Engineer: The only tryptophan in our target, a retropepsin-like aspartic protease from Nannocystis, sits in a loop at the binding site.

The target sequence is: MNSRHGIAHPFTETAVSGFGALVQPLVHVQLRADPSRDWSLQIRALVDTGASITLIQRPYLRELGLDPERLGPPQSFASATGAATCHAARVDLRIGRRRQPDGPILSQRTVYFTDANLPVPILLGQRGVLDSLQLVHNNCGSSPSFRLNMP

The starting 77-residue minibinder is: VIIIEEPDGTVIIILPARLFDLDDPLNELRVDGRFVVIARQDGRLRAIVIRGLELYEAEVEVDPDPEYVRLRYPTRQ

Analyst: Every structure and binding outcome here is predicted rather than measured.

Engineer: The first trial changes the binder's L to F at position 26 and E to F at position 57. What happens?

Analyst: Both lie in strands: L26 makes a backbone hydrogen bond to target R98, and E57 sits near the like-charged target E63. Predicted affinity is essentially unchanged, so the start stays. F26 adds packing against target H28, Q42 and R98, and F57 against R62 and E63, perhaps offset by binder E54 losing its salt bridge to target R62.

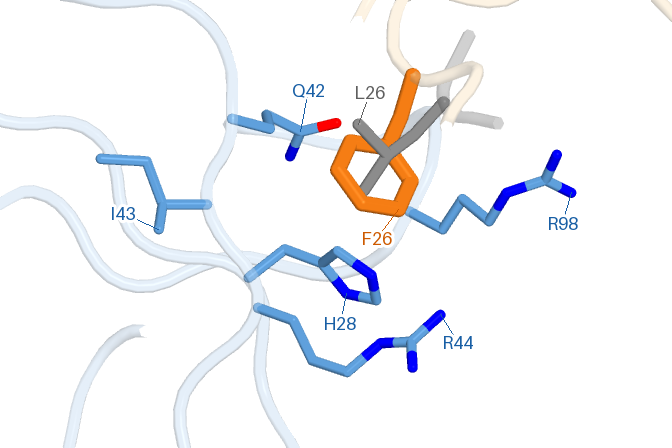
L to F at position 26, old side chain gray and new orange, with target H28, Q42 and R98 in blue. Each close-up shows one of several predicted models, with close polar atoms joined by dashes; a bond that most other predictions lack is treated as absent in the text.

Engineer: What about E to S at position 28, R to K at 30, L to F at 55 and R to E at 76?

Analyst: E28 pairs with target R44, and L55 rests against target P59, Y60 and R62; the others make little contact. The variant underperforms badly in silico, with no reliable placement. Lost charge pairing or crowding at 55 could be responsible.

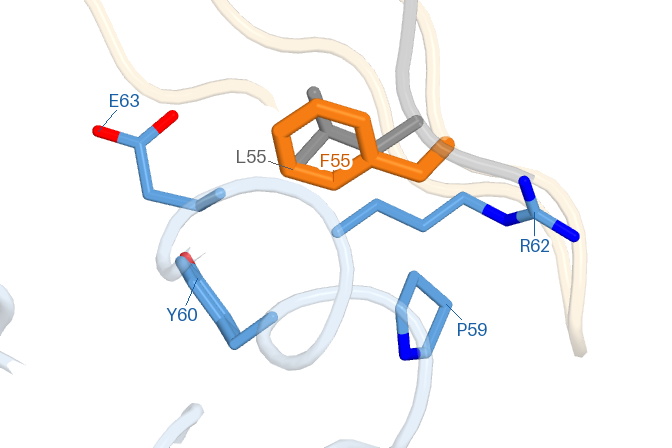
L to F at position 55, beside target P59, Y60 and R62.

Engineer: And D to E at position 23 with I to V at 50?

Analyst: Loop residue D23 grazes target R99, while strand residue I50 covers target P59 and Y60. The modelled interface deteriorates sharply, leaving the docking uncertain. Valine may be too short for that patch, though its effect isn't isolated.

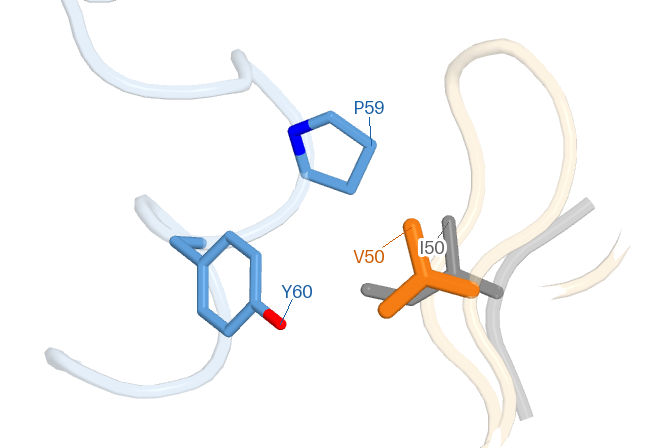
I to V at position 50, beside target P59 and Y60.

Engineer: Suppose I to V at position 50 comes with L to N at 55?

Analyst: Both original side chains lie against target P59 and Y60. The pair is expected to reduce affinity greatly. No convincing complex emerges, plausibly because those rings lose hydrophobic cover.

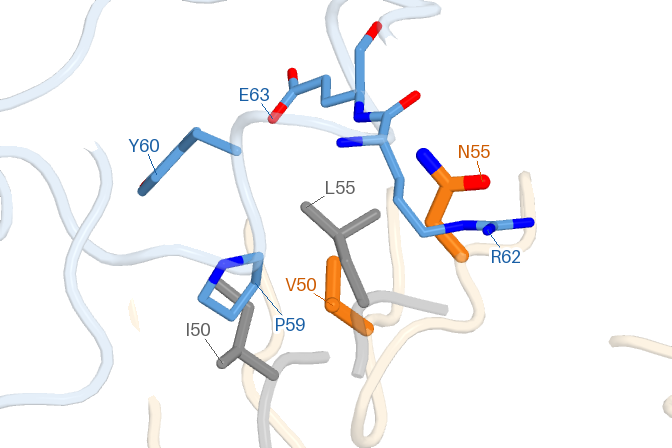
L to N at position 55 and I to V at 50, near target P59 and Y60.

Engineer: How about Q to L at position 41 and L to D at 55?

Analyst: Strand residue Q41 hydrogen-bonds to the backbone of target W39 and S40; L55 covers the target's P59 patch. This is computed to be highly unfavorable, without a dependable pose. Leucine's side chain cannot hydrogen-bond, and aspartate probably suits the nonpolar patch poorly.

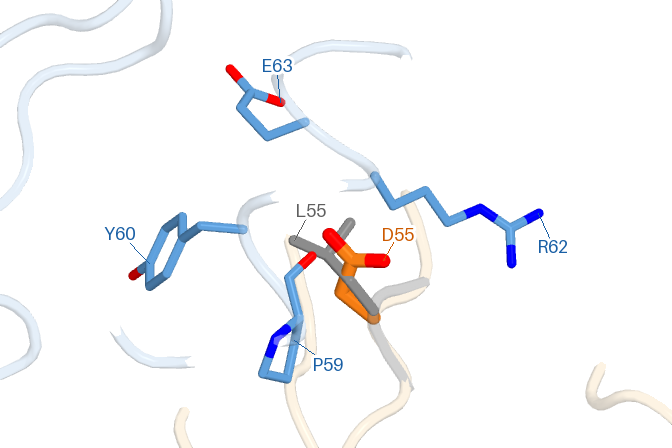
L to D at position 55, overlaid on the earlier pose near target P59 and Y60.

Engineer: What of D to M at position 24, E to Y at 28, I to E at 48 and E to Q at 54?

Analyst: D24, E28 and E54 form salt bridges with target R98, R44 and R62, respectively, and I48 touches target L41. Predicted affinity falls steeply, and placement is unresolved. Removing the arginines' partners while putting charge beside a leucine may explain it.

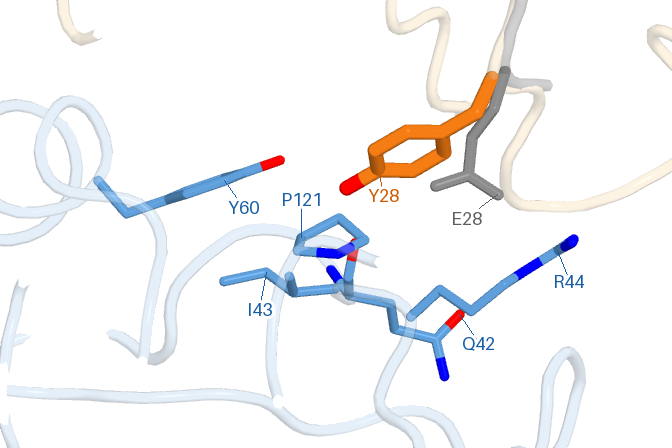
E to Y at position 28, overlaid on the earlier pose near target Q42, I43 and R44.

Engineer: And D to G at position 24, L to A at 26, I to L at 48 and L to E at 53?

Analyst: D24 and L26 engage target R98, I48 meets target L41, and L53 meets target D115. In silico, the variant severely underperforms and finds no clear pose. Possible causes include a lost salt bridge and repulsion from D115.

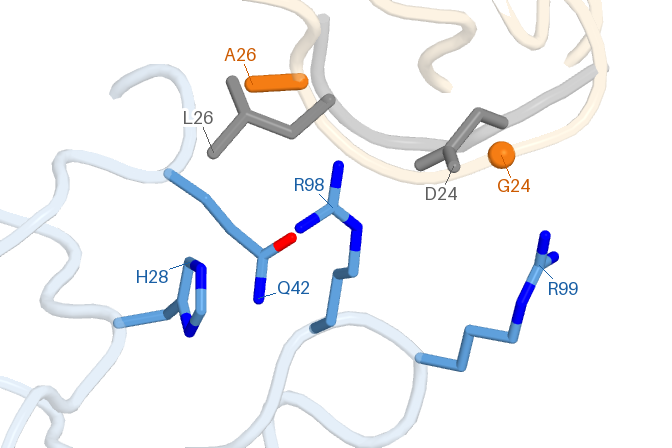
L to A at position 26 and D to G at 24, overlaid on the earlier pose near target R98 and R99.

Engineer: What about V to A at position 37 with Q to F at 41?

Analyst: V37 brushes target Y60, and Q41, on the same strand, holds the target's tryptophan loop. The modelled interface deteriorates greatly, with no trustworthy docking. Losing glutamine's hydrogen bonds is again a plausible cause.

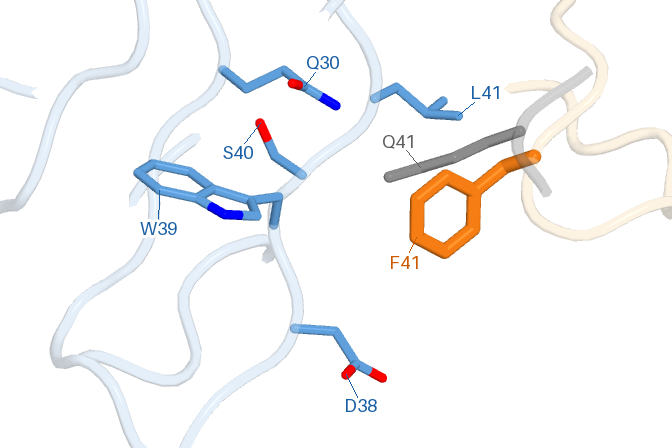
Q to F at position 41, beside target W39, S40 and L41.

Engineer: And D to R at position 42 with Y to E at 68?

Analyst: Neither loop residue D42 nor strand residue Y68 steadily contacts the target. The pair is expected to enhance affinity, giving a new best design so far to build on. R42 forms a salt bridge with target D38, while E68 makes no steady contact. The bridge is the likelier reason, though untested alone.

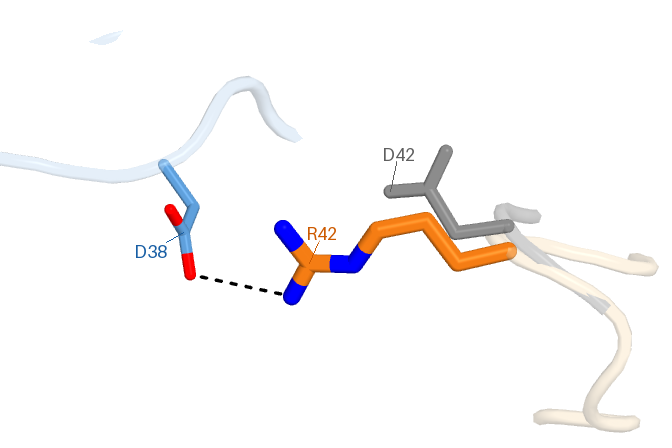
D to R at position 42, beside target D38.

Engineer: How about P to Y at position 25 and L to F at 26?

Analyst: Loop residue P25 leans on target R98 and R99, beside L26's backbone bond. The combination is computed to be strongly unfavorable. With no credible pose, contacts cannot explain why.

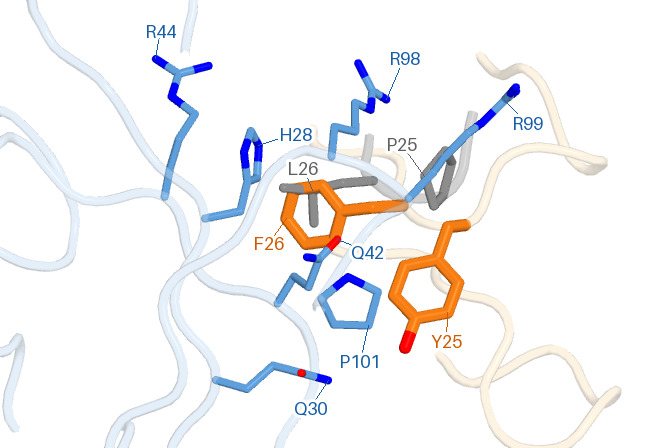
P to Y at position 25 and L to F at 26, near target H28, R98 and R99.

Engineer: What of A to G at position 39 and E to V at 57?

Analyst: Strand residue A39 skims target L41, and E57 neighbors target E63. This underperforms heavily in silico, with uncertain placement despite removing a likely repulsion. The contacts offer no explanation.

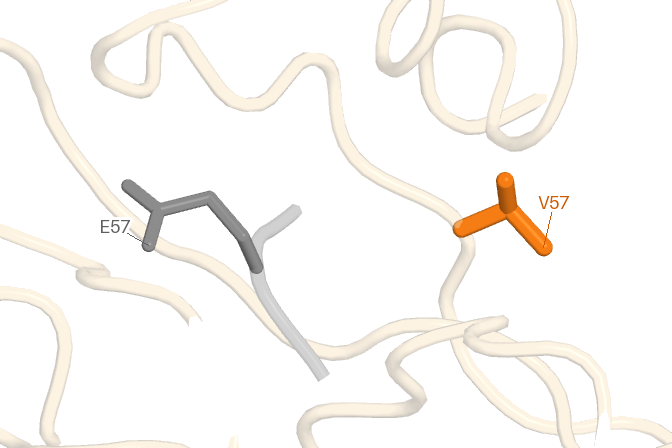
E to V at position 57, overlaid on the earlier pose, with no target residue close enough to draw.

Engineer: Suppose P to Y at position 25, L to F at 26, A to G at 39 and E to F at 57 come together?

Analyst: The originals again border target R98, R99, L41 and E63. The modelled interface improves, and all four substitutions carry forward. Y25 contacts target R98, R99 and P101, with a backbone hydrogen bond to R98. F26 spreads across target H28, Q42, I43, R44 and R98, F57 covers target R62 and E63, and G39 still hardly reaches L41. Broader packing may help, but each substitution has appeared in a trial without benefit, so context apparently matters.

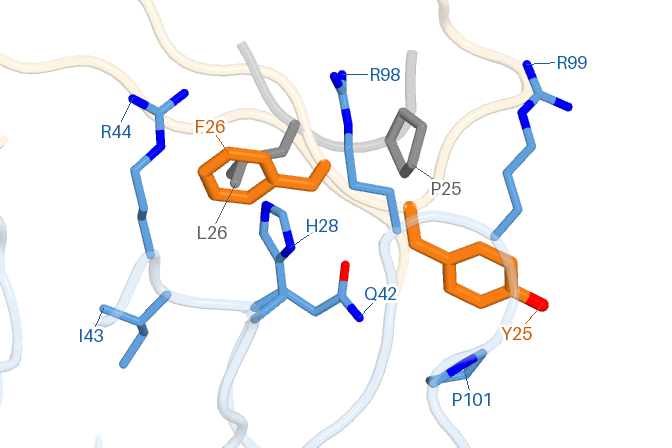
L to F at position 26 and P to Y at 25, near target Q42, R98 and P101.

Engineer: And E to K at position 28, R to A at 40, I to V at 48 and I to A at 50?

Analyst: E28 pairs with target R44, R40 grazes target L41, and the isoleucines cover target L41, P59 and Y60. These are expected to reduce affinity sharply, and no reliable complex appears. Repulsion from R44 and thinner packing could both contribute.

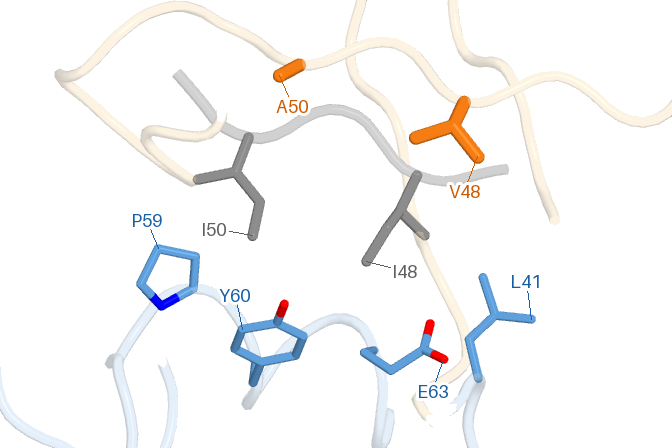
I to V at position 48 and I to A at 50, overlaid on the earlier pose near target L41, P59 and Y60.

Engineer: What about Y to F at position 25 with Q to E at 41?

Analyst: Y25 lies along the target's R98 loop, and Q41 bonds to target W39's backbone. The modelled interface deteriorates markedly. The binder shifts, F25 touches only R98, and E41 has no steady partner, perhaps because glutamate cannot donate a hydrogen bond.

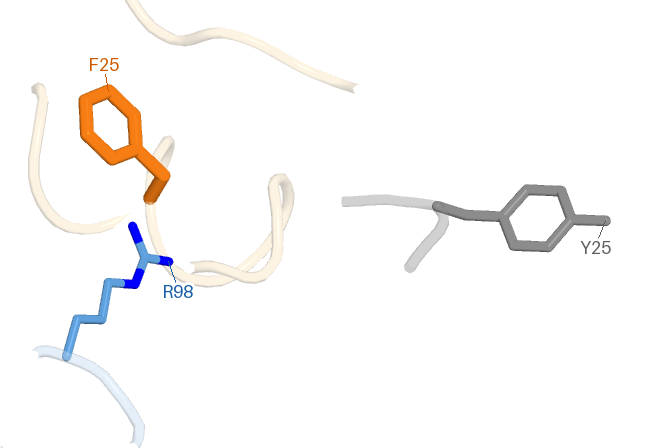
Y to F at position 25 near target R98, with the old binder overlaid on the new pose.

Engineer: And I to L at position 38 with L to N at 53?

Analyst: Strand residue I38 has no lasting target contact; loop residue L53 touches target D115. The result is computed to be very unfavorable, with docking unresolved. Either internal packing or that loop contact may suffer.

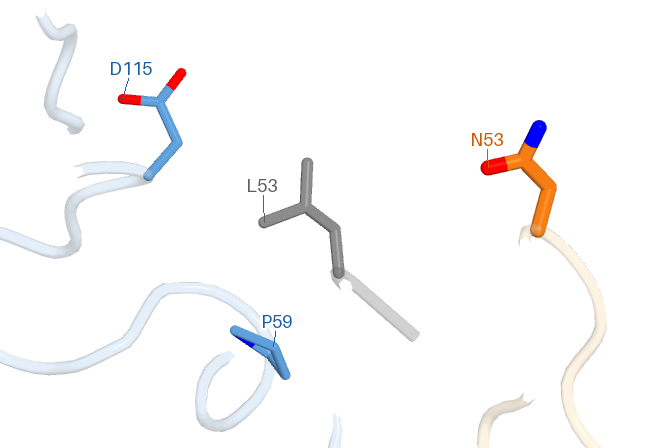
L to N at position 53, overlaid on the earlier pose near target P59 and D115.

Engineer: How about Y to H at position 25 and F to M at 26?

Analyst: These aromatics span the target's R98 loop and the strands carrying H28 and Q42. The variant roughly ties in silico, so the best design so far stays. H25 retains target R99 and P101, while M26 retains target H28, Q42 and the backbone bond to R98, suggesting phenylalanine's wider reach is dispensable.

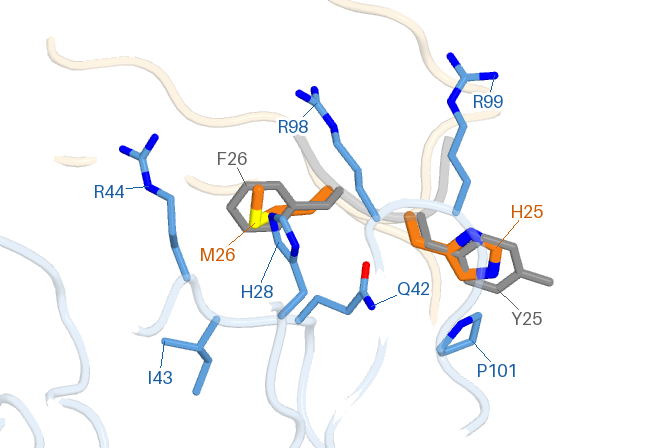
F to M at position 26 and Y to H at 25, near target H28, Q42, R99 and P101.

Engineer: And F to N at position 26 with P to N at 74?

Analyst: F26 contacts target H28, Q42, I43, R44 and R98; strand residue P74 has no steady target contact. This variant outperforms in silico and is kept. N26 preserves the H28 and Q42 contacts and the R98 backbone bond, while N74 finds no target partner. Contacts don't explain the gain, and neither substitution can take sole credit.

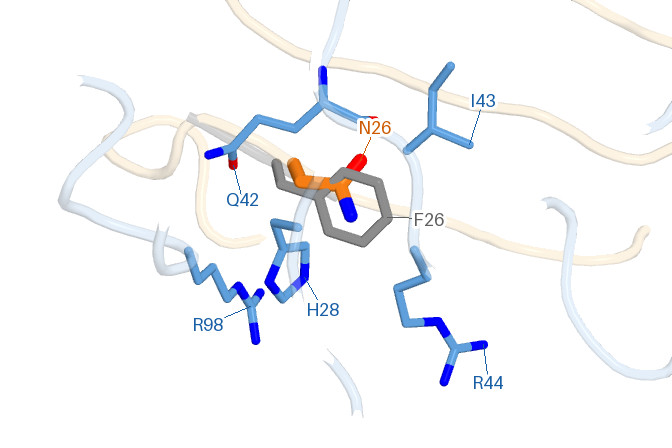
F to N at position 26, beside target H28, Q42 and R98.

Engineer: Which design is best overall?

Analyst: That one, with predicted binding far better than the start's. It carries Y25, N26, G39, R42, F57, E68 and N74.

Its sequence is: VIIIEEPDGTVIIILPARLFDLDDYNNELRVDGRFVVIGRQRGRLRAIVIRGLELYFAEVEVDPDPEEVRLRYNTRQ

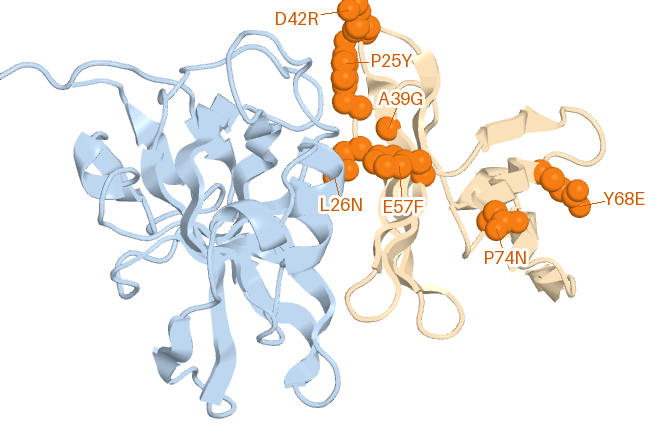
The final complex, target pale blue and binder pale orange, with side chains that differ from the start as orange spheres.

Engineer: So what does this target want?

Analyst: The predictions favor hydrophobic binder residues I48, I50 and L55 over target L41, P59 and Y60, flanked by binder L53 and F57. Around them they favor complementary charges: binder D21 and D24 at the target's R98 and R99 loop, E28 opposite target R44, R42 opposite target D38, and R46 opposite target E63. Binder Q41 supplies a hydrogen bond to target W39, and position 25 accommodates a ring. Position 26 accepts varied side chains while keeping its backbone bond.

Because the substitutions come in groups, the cautions are inferences: avoid shrinking the hydrophobic residues or making them polar, replacing Q41, or removing the acids facing target R44 and R98.